Client: My target is a four helix bundle protein from Bacteria candidate phyla: MATVRQFEDLLAWKKSRELVSKVYKAFSGCKDYGFRDQIQRASVSIMSNIAEGFESGTRQEFLNYLYIAKGSAGEVRAQLYAAFDIGYLNIETFKYLNGLATECSRLVASFIKSLKTSELSGLQHKKEKSKKELEREELDQHIKRILEDSKKQPPQTS

The starting design is a 78-residue minibinder: MDKAKKRLLIFAIDLRVAMELYPEAFEETLKKYVEALKDYFEERGLDTSVLDEDEIREEFKKLPPEEIVEAVIERAKR

Where do they meet?

Consultant: Binder helix 1 lays I10, F11, I13 and V17 across a largely hydrophobic target surface that includes L10, F54, F62, F111 and L115. Helix 2 forms salt bridges with target R5, D9 and K14. All structures and outcomes here are computed, and none is confirmed by experiment. Each step is made on the best design so far, the reference, and compared with it.

Client: What happens with F11→D and I73→M?

Consultant: The pair ranks far worse and is dropped. Binder F11 nestles among target R5, D9, L10 and F54, while I73 only grazes target S121. The variant has no reliable placement. Putting a carboxylate beside target D9 is a plausible cause, though neither edit is isolated.

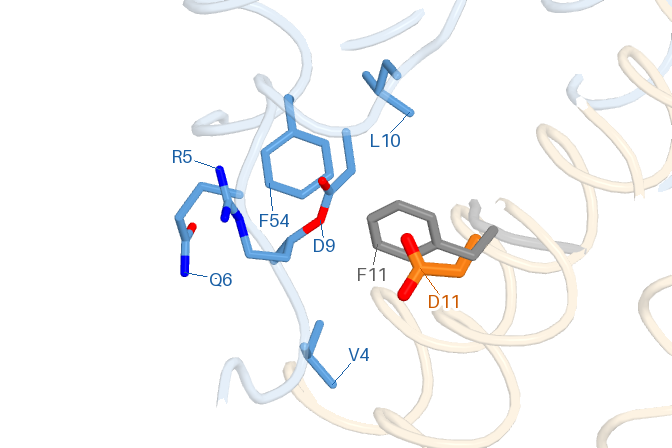
F11→D near target R5, D9, L10 and F54, with the old side chain gray, the new one orange and target residues blue. In every panel, a dashed line is a polar contact in that particular model; the text goes by what most predictions agree on, which may be fewer bonds.

Client: And K6→R with I13→Q?

Consultant: The ranking is about level, so the start remains the reference. Binder K6 hydrogen bonds to the target backbone at F54 and S56, and arginine bonds at G57 instead as the pose shifts. Glutamine at 13 keeps isoleucine's neighbours, target F111, S114 and L115.

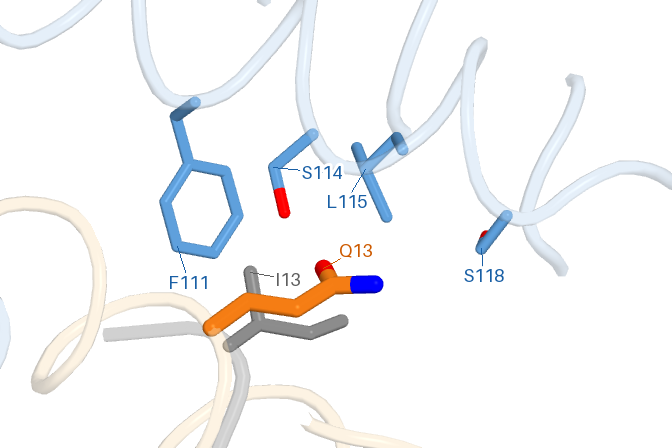
I13→Q beside target F111, S114 and L115, with the old binder laid onto the new pose.

Client: What about K6→F with A25→L?

Consultant: This is predicted to improve binding greatly and becomes the reference. Binder position 6 trades its hydrogen bonds for a ring lying against target G57, T58, R59, F62 and L115. Position 25 loosens its contact with target L11, and the binder shifts, with its R7 gaining a salt bridge to target E55. Burial of the ring seems the likeliest explanation, but the gain belongs to the pair.

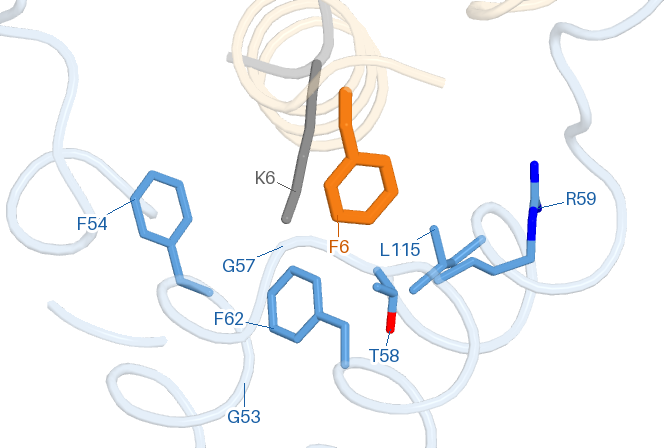
K6→F among target G57, T58, R59, F62 and L115.

Client: How does K32→E fare?

Consultant: It ranks about the same and is not kept. Binder K32 pairs with target D9 but sits near the like charge of target K14. Glutamate gives up both for a backbone hydrogen bond with target R5, and binder E28 loses its bridge to K14. These changes may cancel.

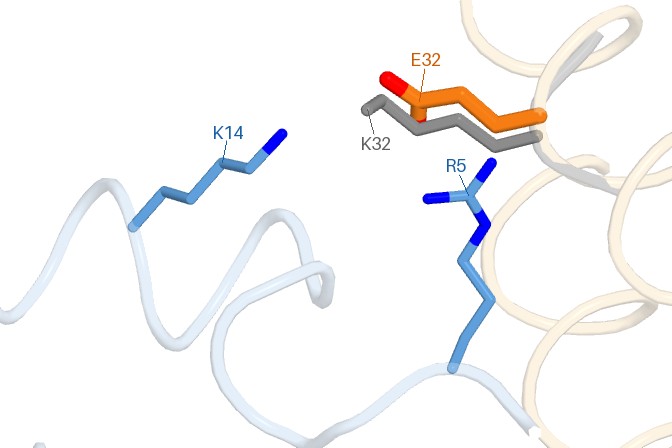
K32→E near target R5 and K14, with the old binder laid onto the new pose.

Client: What do D14→Y and E67→D do together?

Consultant: They are predicted to impair binding severely, so the reference stands. Binder D14 rests against target L10 and L11 and hydrogen bonds to the L11 backbone, whereas E67 has no lasting contact. The variant's pose is uncertain, but tyrosine may be too large to fit.

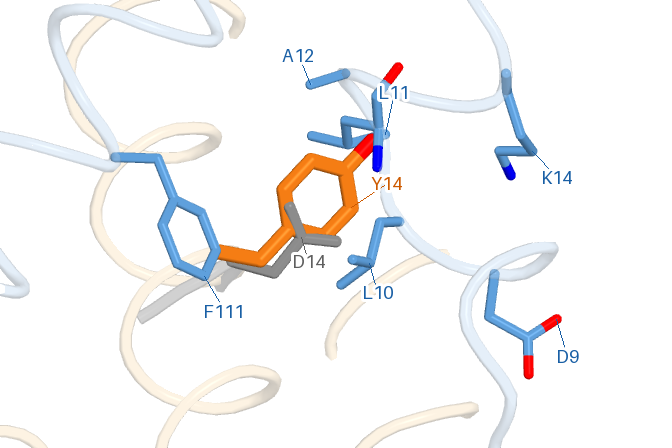
D14→Y near target L10, L11 and F111, with the variant laid onto the earlier design's pose.

Client: And M1→R?

Consultant: Predicted binding hardly changes, and methionine stays. The binder's first residue goes from brushing target L120 to brushing T58, which suggests a peripheral role.

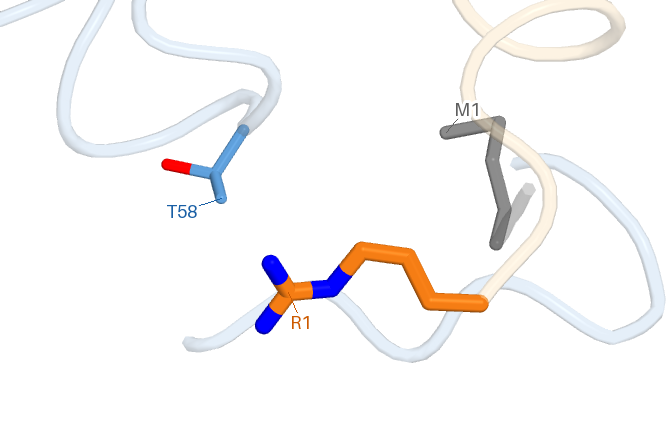
M1→R near target T58, with the old binder laid onto the new pose.

Client: What about E67→D alone?

Consultant: It ranks level with the reference and is left out. Neither acid holds a stable target contact from helix 4, although the pose moves. That points to D14→Y as the damaging half of the earlier pair.

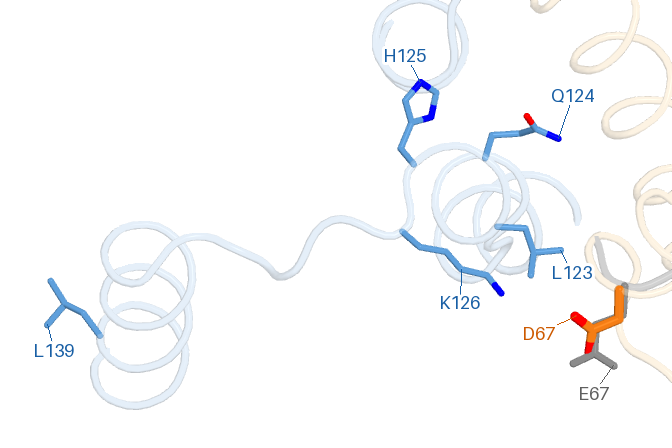
E67→D with target L123, Q124, H125 and K126.

Client: How does R7→Y compare?

Consultant: About the same, so arginine stays. Tyrosine gives up the salt bridge to target E55 but still leans on target F54 and hydrogen bonds to its backbone. That may offset the lost bridge and some contacts lost elsewhere.

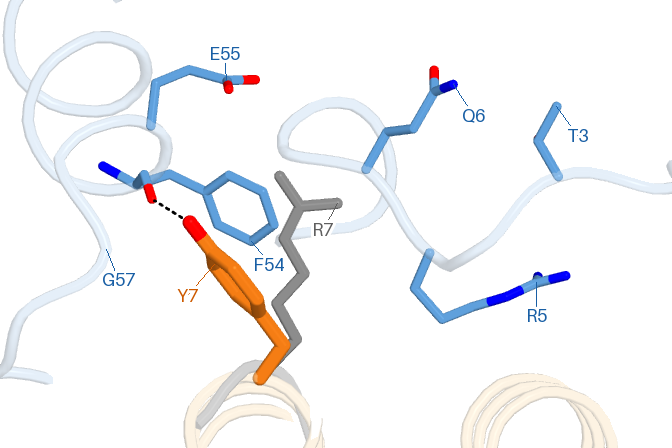
R7→Y beside target F54 and E55.

Client: And R7→L combined with D14→I?

Consultant: This step ranks far worse and is discarded. No dependable pose emerges. Leucine cannot form the bridge to target E55, and isoleucine's branched side chain cannot hydrogen bond to the target L11 backbone and may crowd it. Either edit could be responsible.

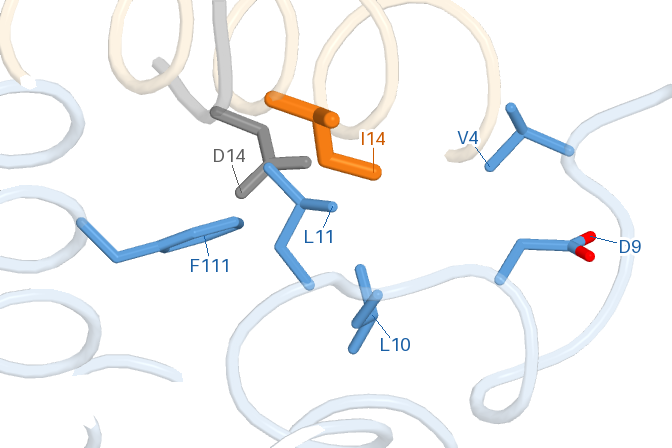
D14→I near target L10, L11 and F111.

Client: What does F11→W do?

Consultant: It leaves the ranking essentially unchanged and is not adopted. Tryptophan keeps phenylalanine's contacts with target R5, Q6, L10 and F54 and adds D9, while the shifted binder loses contacts at its I10 and E28. A larger aromatic seems tolerated without benefit.

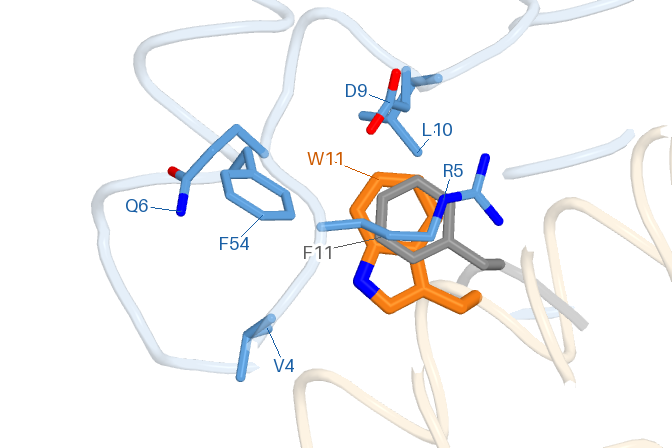
F11→W among target R5, Q6, D9, L10 and F54.

Client: And L15→A?

Consultant: It ranks better and is carried forward. Neither side chain steadily touches the target, so direct contacts don't explain it. Elsewhere, binder L25 and T29 settle against target L11, and binder Y22 loses a hydrogen bond to target E103. Perhaps the smaller residue lets helix 2 sit more snugly.

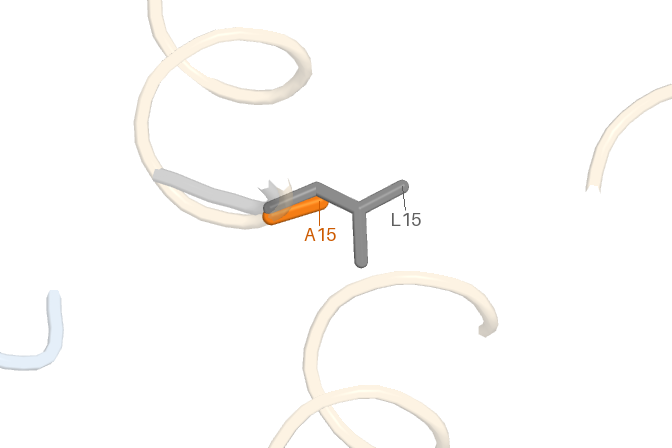
L15→A, with no target residue close enough to be drawn.

Client: What about F6→W with D14→Y?

Consultant: Together they are predicted to impair binding heavily, and neither is kept. With no trustworthy pose, the fate of the ring's contacts around target F62 is unknown. Tyrosine at binder 14, beside target L10 and L11, is already suspect, so this says little about tryptophan at 6.

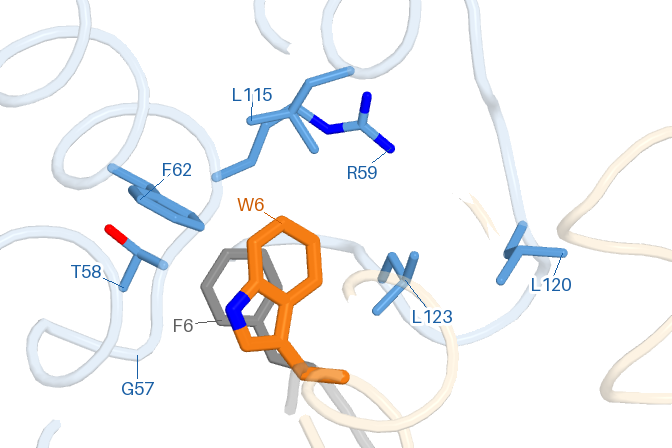
F6→W near target R59, F62 and L115.

Client: How does L21→A fare?

Consultant: It ranks worse, so leucine stays. Binder L21 reaches from the end of helix 1 to target R106, L107 and S110. Alanine holds none of these contacts and the pose shifts, suggesting that leucine's nonpolar reach helps anchor this end.

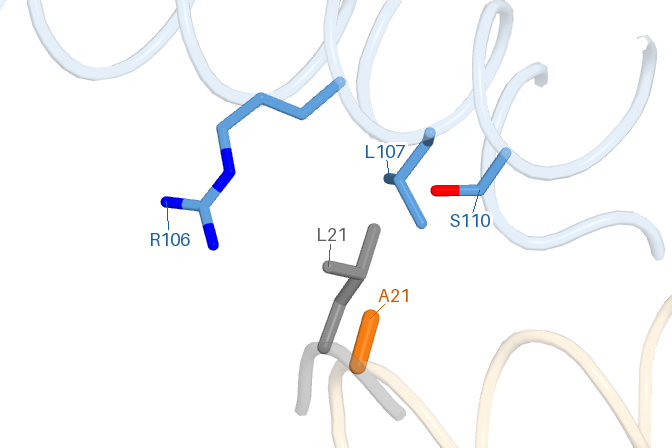
L21→A facing target R106, L107 and S110.

Client: And R7→Q with P65→V?

Consultant: There is no clear predicted difference, and the reference holds. Binder R7 engages target F54, E55 and the R5 backbone, while glutamine simply rests against R5. Binder position 65 only skims the target either way. The E55 salt bridge again looks dispensable.

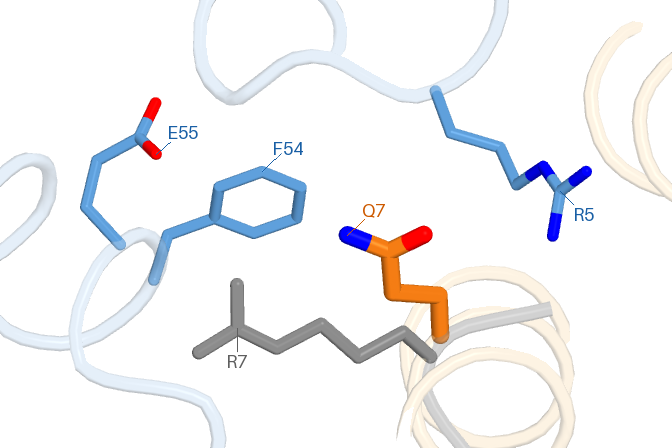
R7→Q near target R5, F54 and E55.

Client: What comes of D39→Y?

Consultant: It ties with the reference, roughly, and is set aside. Binder D39 touches target T3 and forms a salt bridge with R5, whereas tyrosine lies against T3 and V4. Swapping a charge pair for packing appears an even trade here.

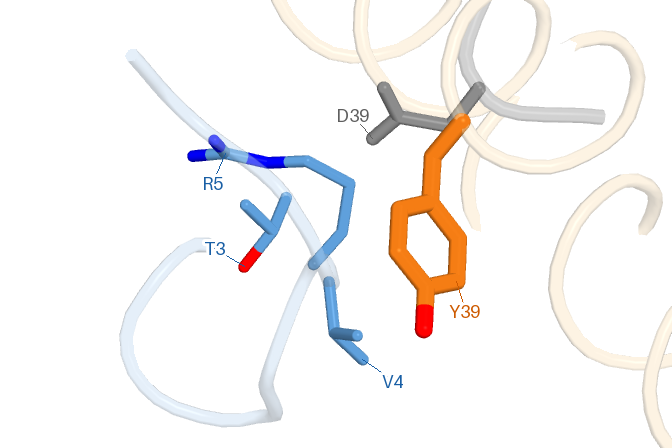
D39→Y beside target T3, V4 and R5.

Client: And E20→L with L21→F?

Consultant: That ranks far worse and is rejected. Binder position 20 loses only a glancing contact with target S110. Phenylalanine at 21 keeps S110 but loses R106 and L107, and binder V17 and Y22 come away from target F111 and E103, respectively. The rigid ring may fit poorly, though E20→L could contribute.

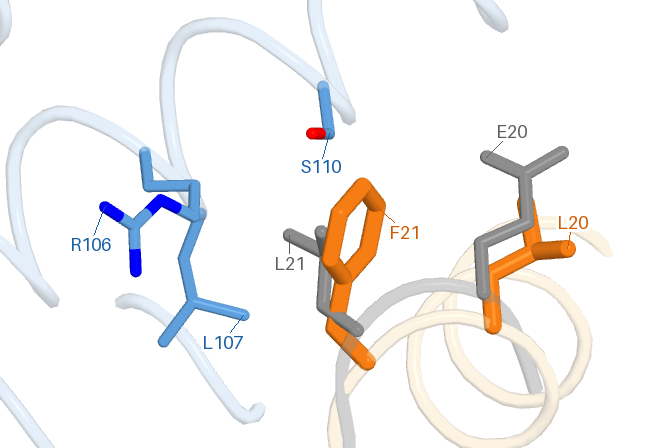
L21→F and E20→L near target R106, L107 and S110.

Client: What about F11→L with L21→A?

Consultant: The pair is predicted to impair binding sharply, so both are dropped. Leucine at 11 only grazes target D9 and L10, where the ring also covers R5, Q6 and F54. Alanine again loses the patch around target L107. The drop exceeds that of L21→A alone, implying that the aromatic ring matters.

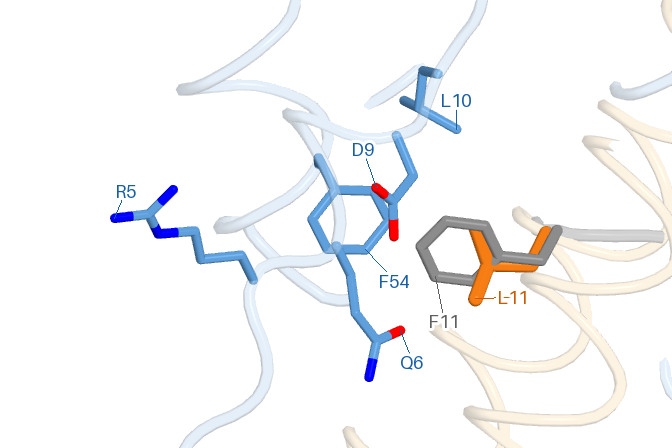
F11→L among target R5, Q6, D9, L10 and F54.

Client: How do D14→S and A76→G compare?

Consultant: They rank better and form the new reference. Serine gives up the hydrogen bond to the target L11 backbone and lightly touches L10, L11 and F111. Binder position 76 has no regular contact before or after. The pose shifts, bringing binder K3 against target G57, and binder R7 and L8 against target V4. A smaller residue at 14 may allow this seating, but the glycine's part cannot be separated.

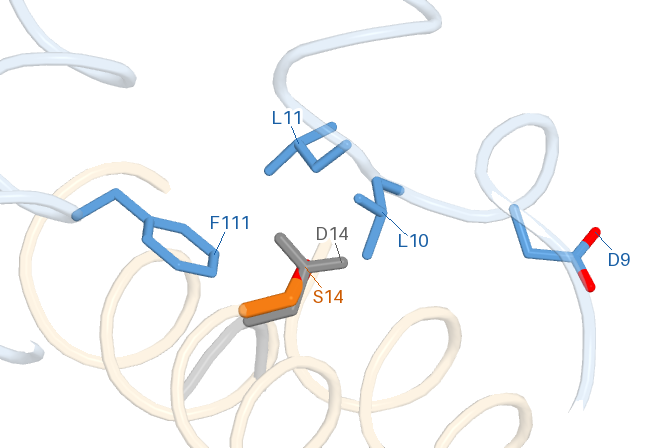
D14→S near target L10, L11 and F111.

Client: And R7→S?

Consultant: It ranks far worse, and arginine is retained. Binder R7 now lies along target V4 and F54 and pairs with E55. Serine scarcely reaches T3 and F54, and binder F6 loses target L115. Since tyrosine and glutamine are tolerated on earlier references, lost reach probably matters more than lost charge.

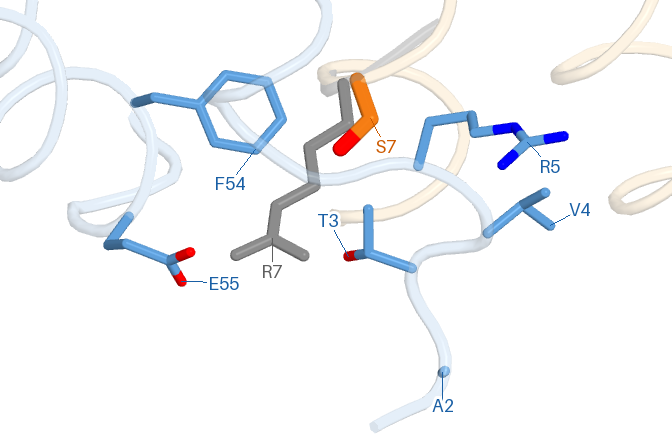
R7→S near target T3, V4, F54 and E55.

Client: Which design is best overall?

Consultant: The one carrying K6→F, D14→S, L15→A, A25→L and A76→G. It ranks far better than the start, and its interface is predicted with confidence: MDKAKFRLLIFAISARVAMELYPELFEETLKKYVEALKDYFEERGLDTSVLDEDEIREEFKKLPPEEIVEAVIERGKR

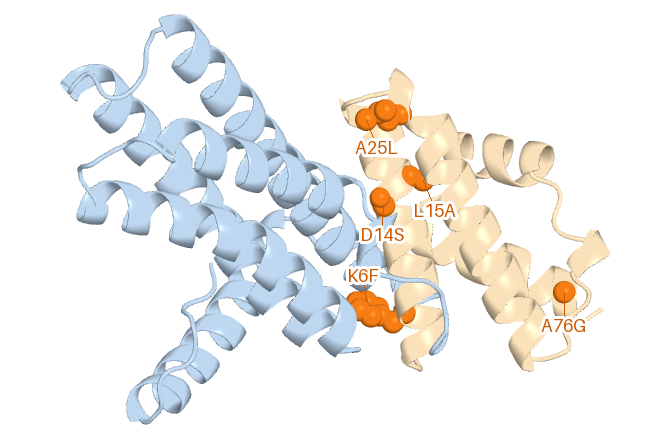
The final complex, with the target pale blue, the binder pale orange and side chains that differ from the start as orange spheres.

Client: So what does this target want from a binder?

Consultant: The predictions favor a mostly hydrophobic face on helix 1. Binder F6 sits by target F62 and L115, and I10, I13 and V17 gather around target F111, although glutamine seems tolerated at 13. Position 11 does best with an aromatic ring against target L10 and F54, and position 21 with leucine beside target R106 and S110. Position 7 appears to need a long side chain, charged or not.

Small residues are favored at binder 15 and probably at 14. Helix 2 adds L25 and T29 against target L11, along with salt bridges to target R5, D9 and K14, which individually seem replaceable.

The predictions argue against bulk at binder 14 and against trimming 7 to serine or 21 to alanine. Less certainly, because the edits come in pairs, they also disfavor aspartate or leucine at 11 and phenylalanine at 21.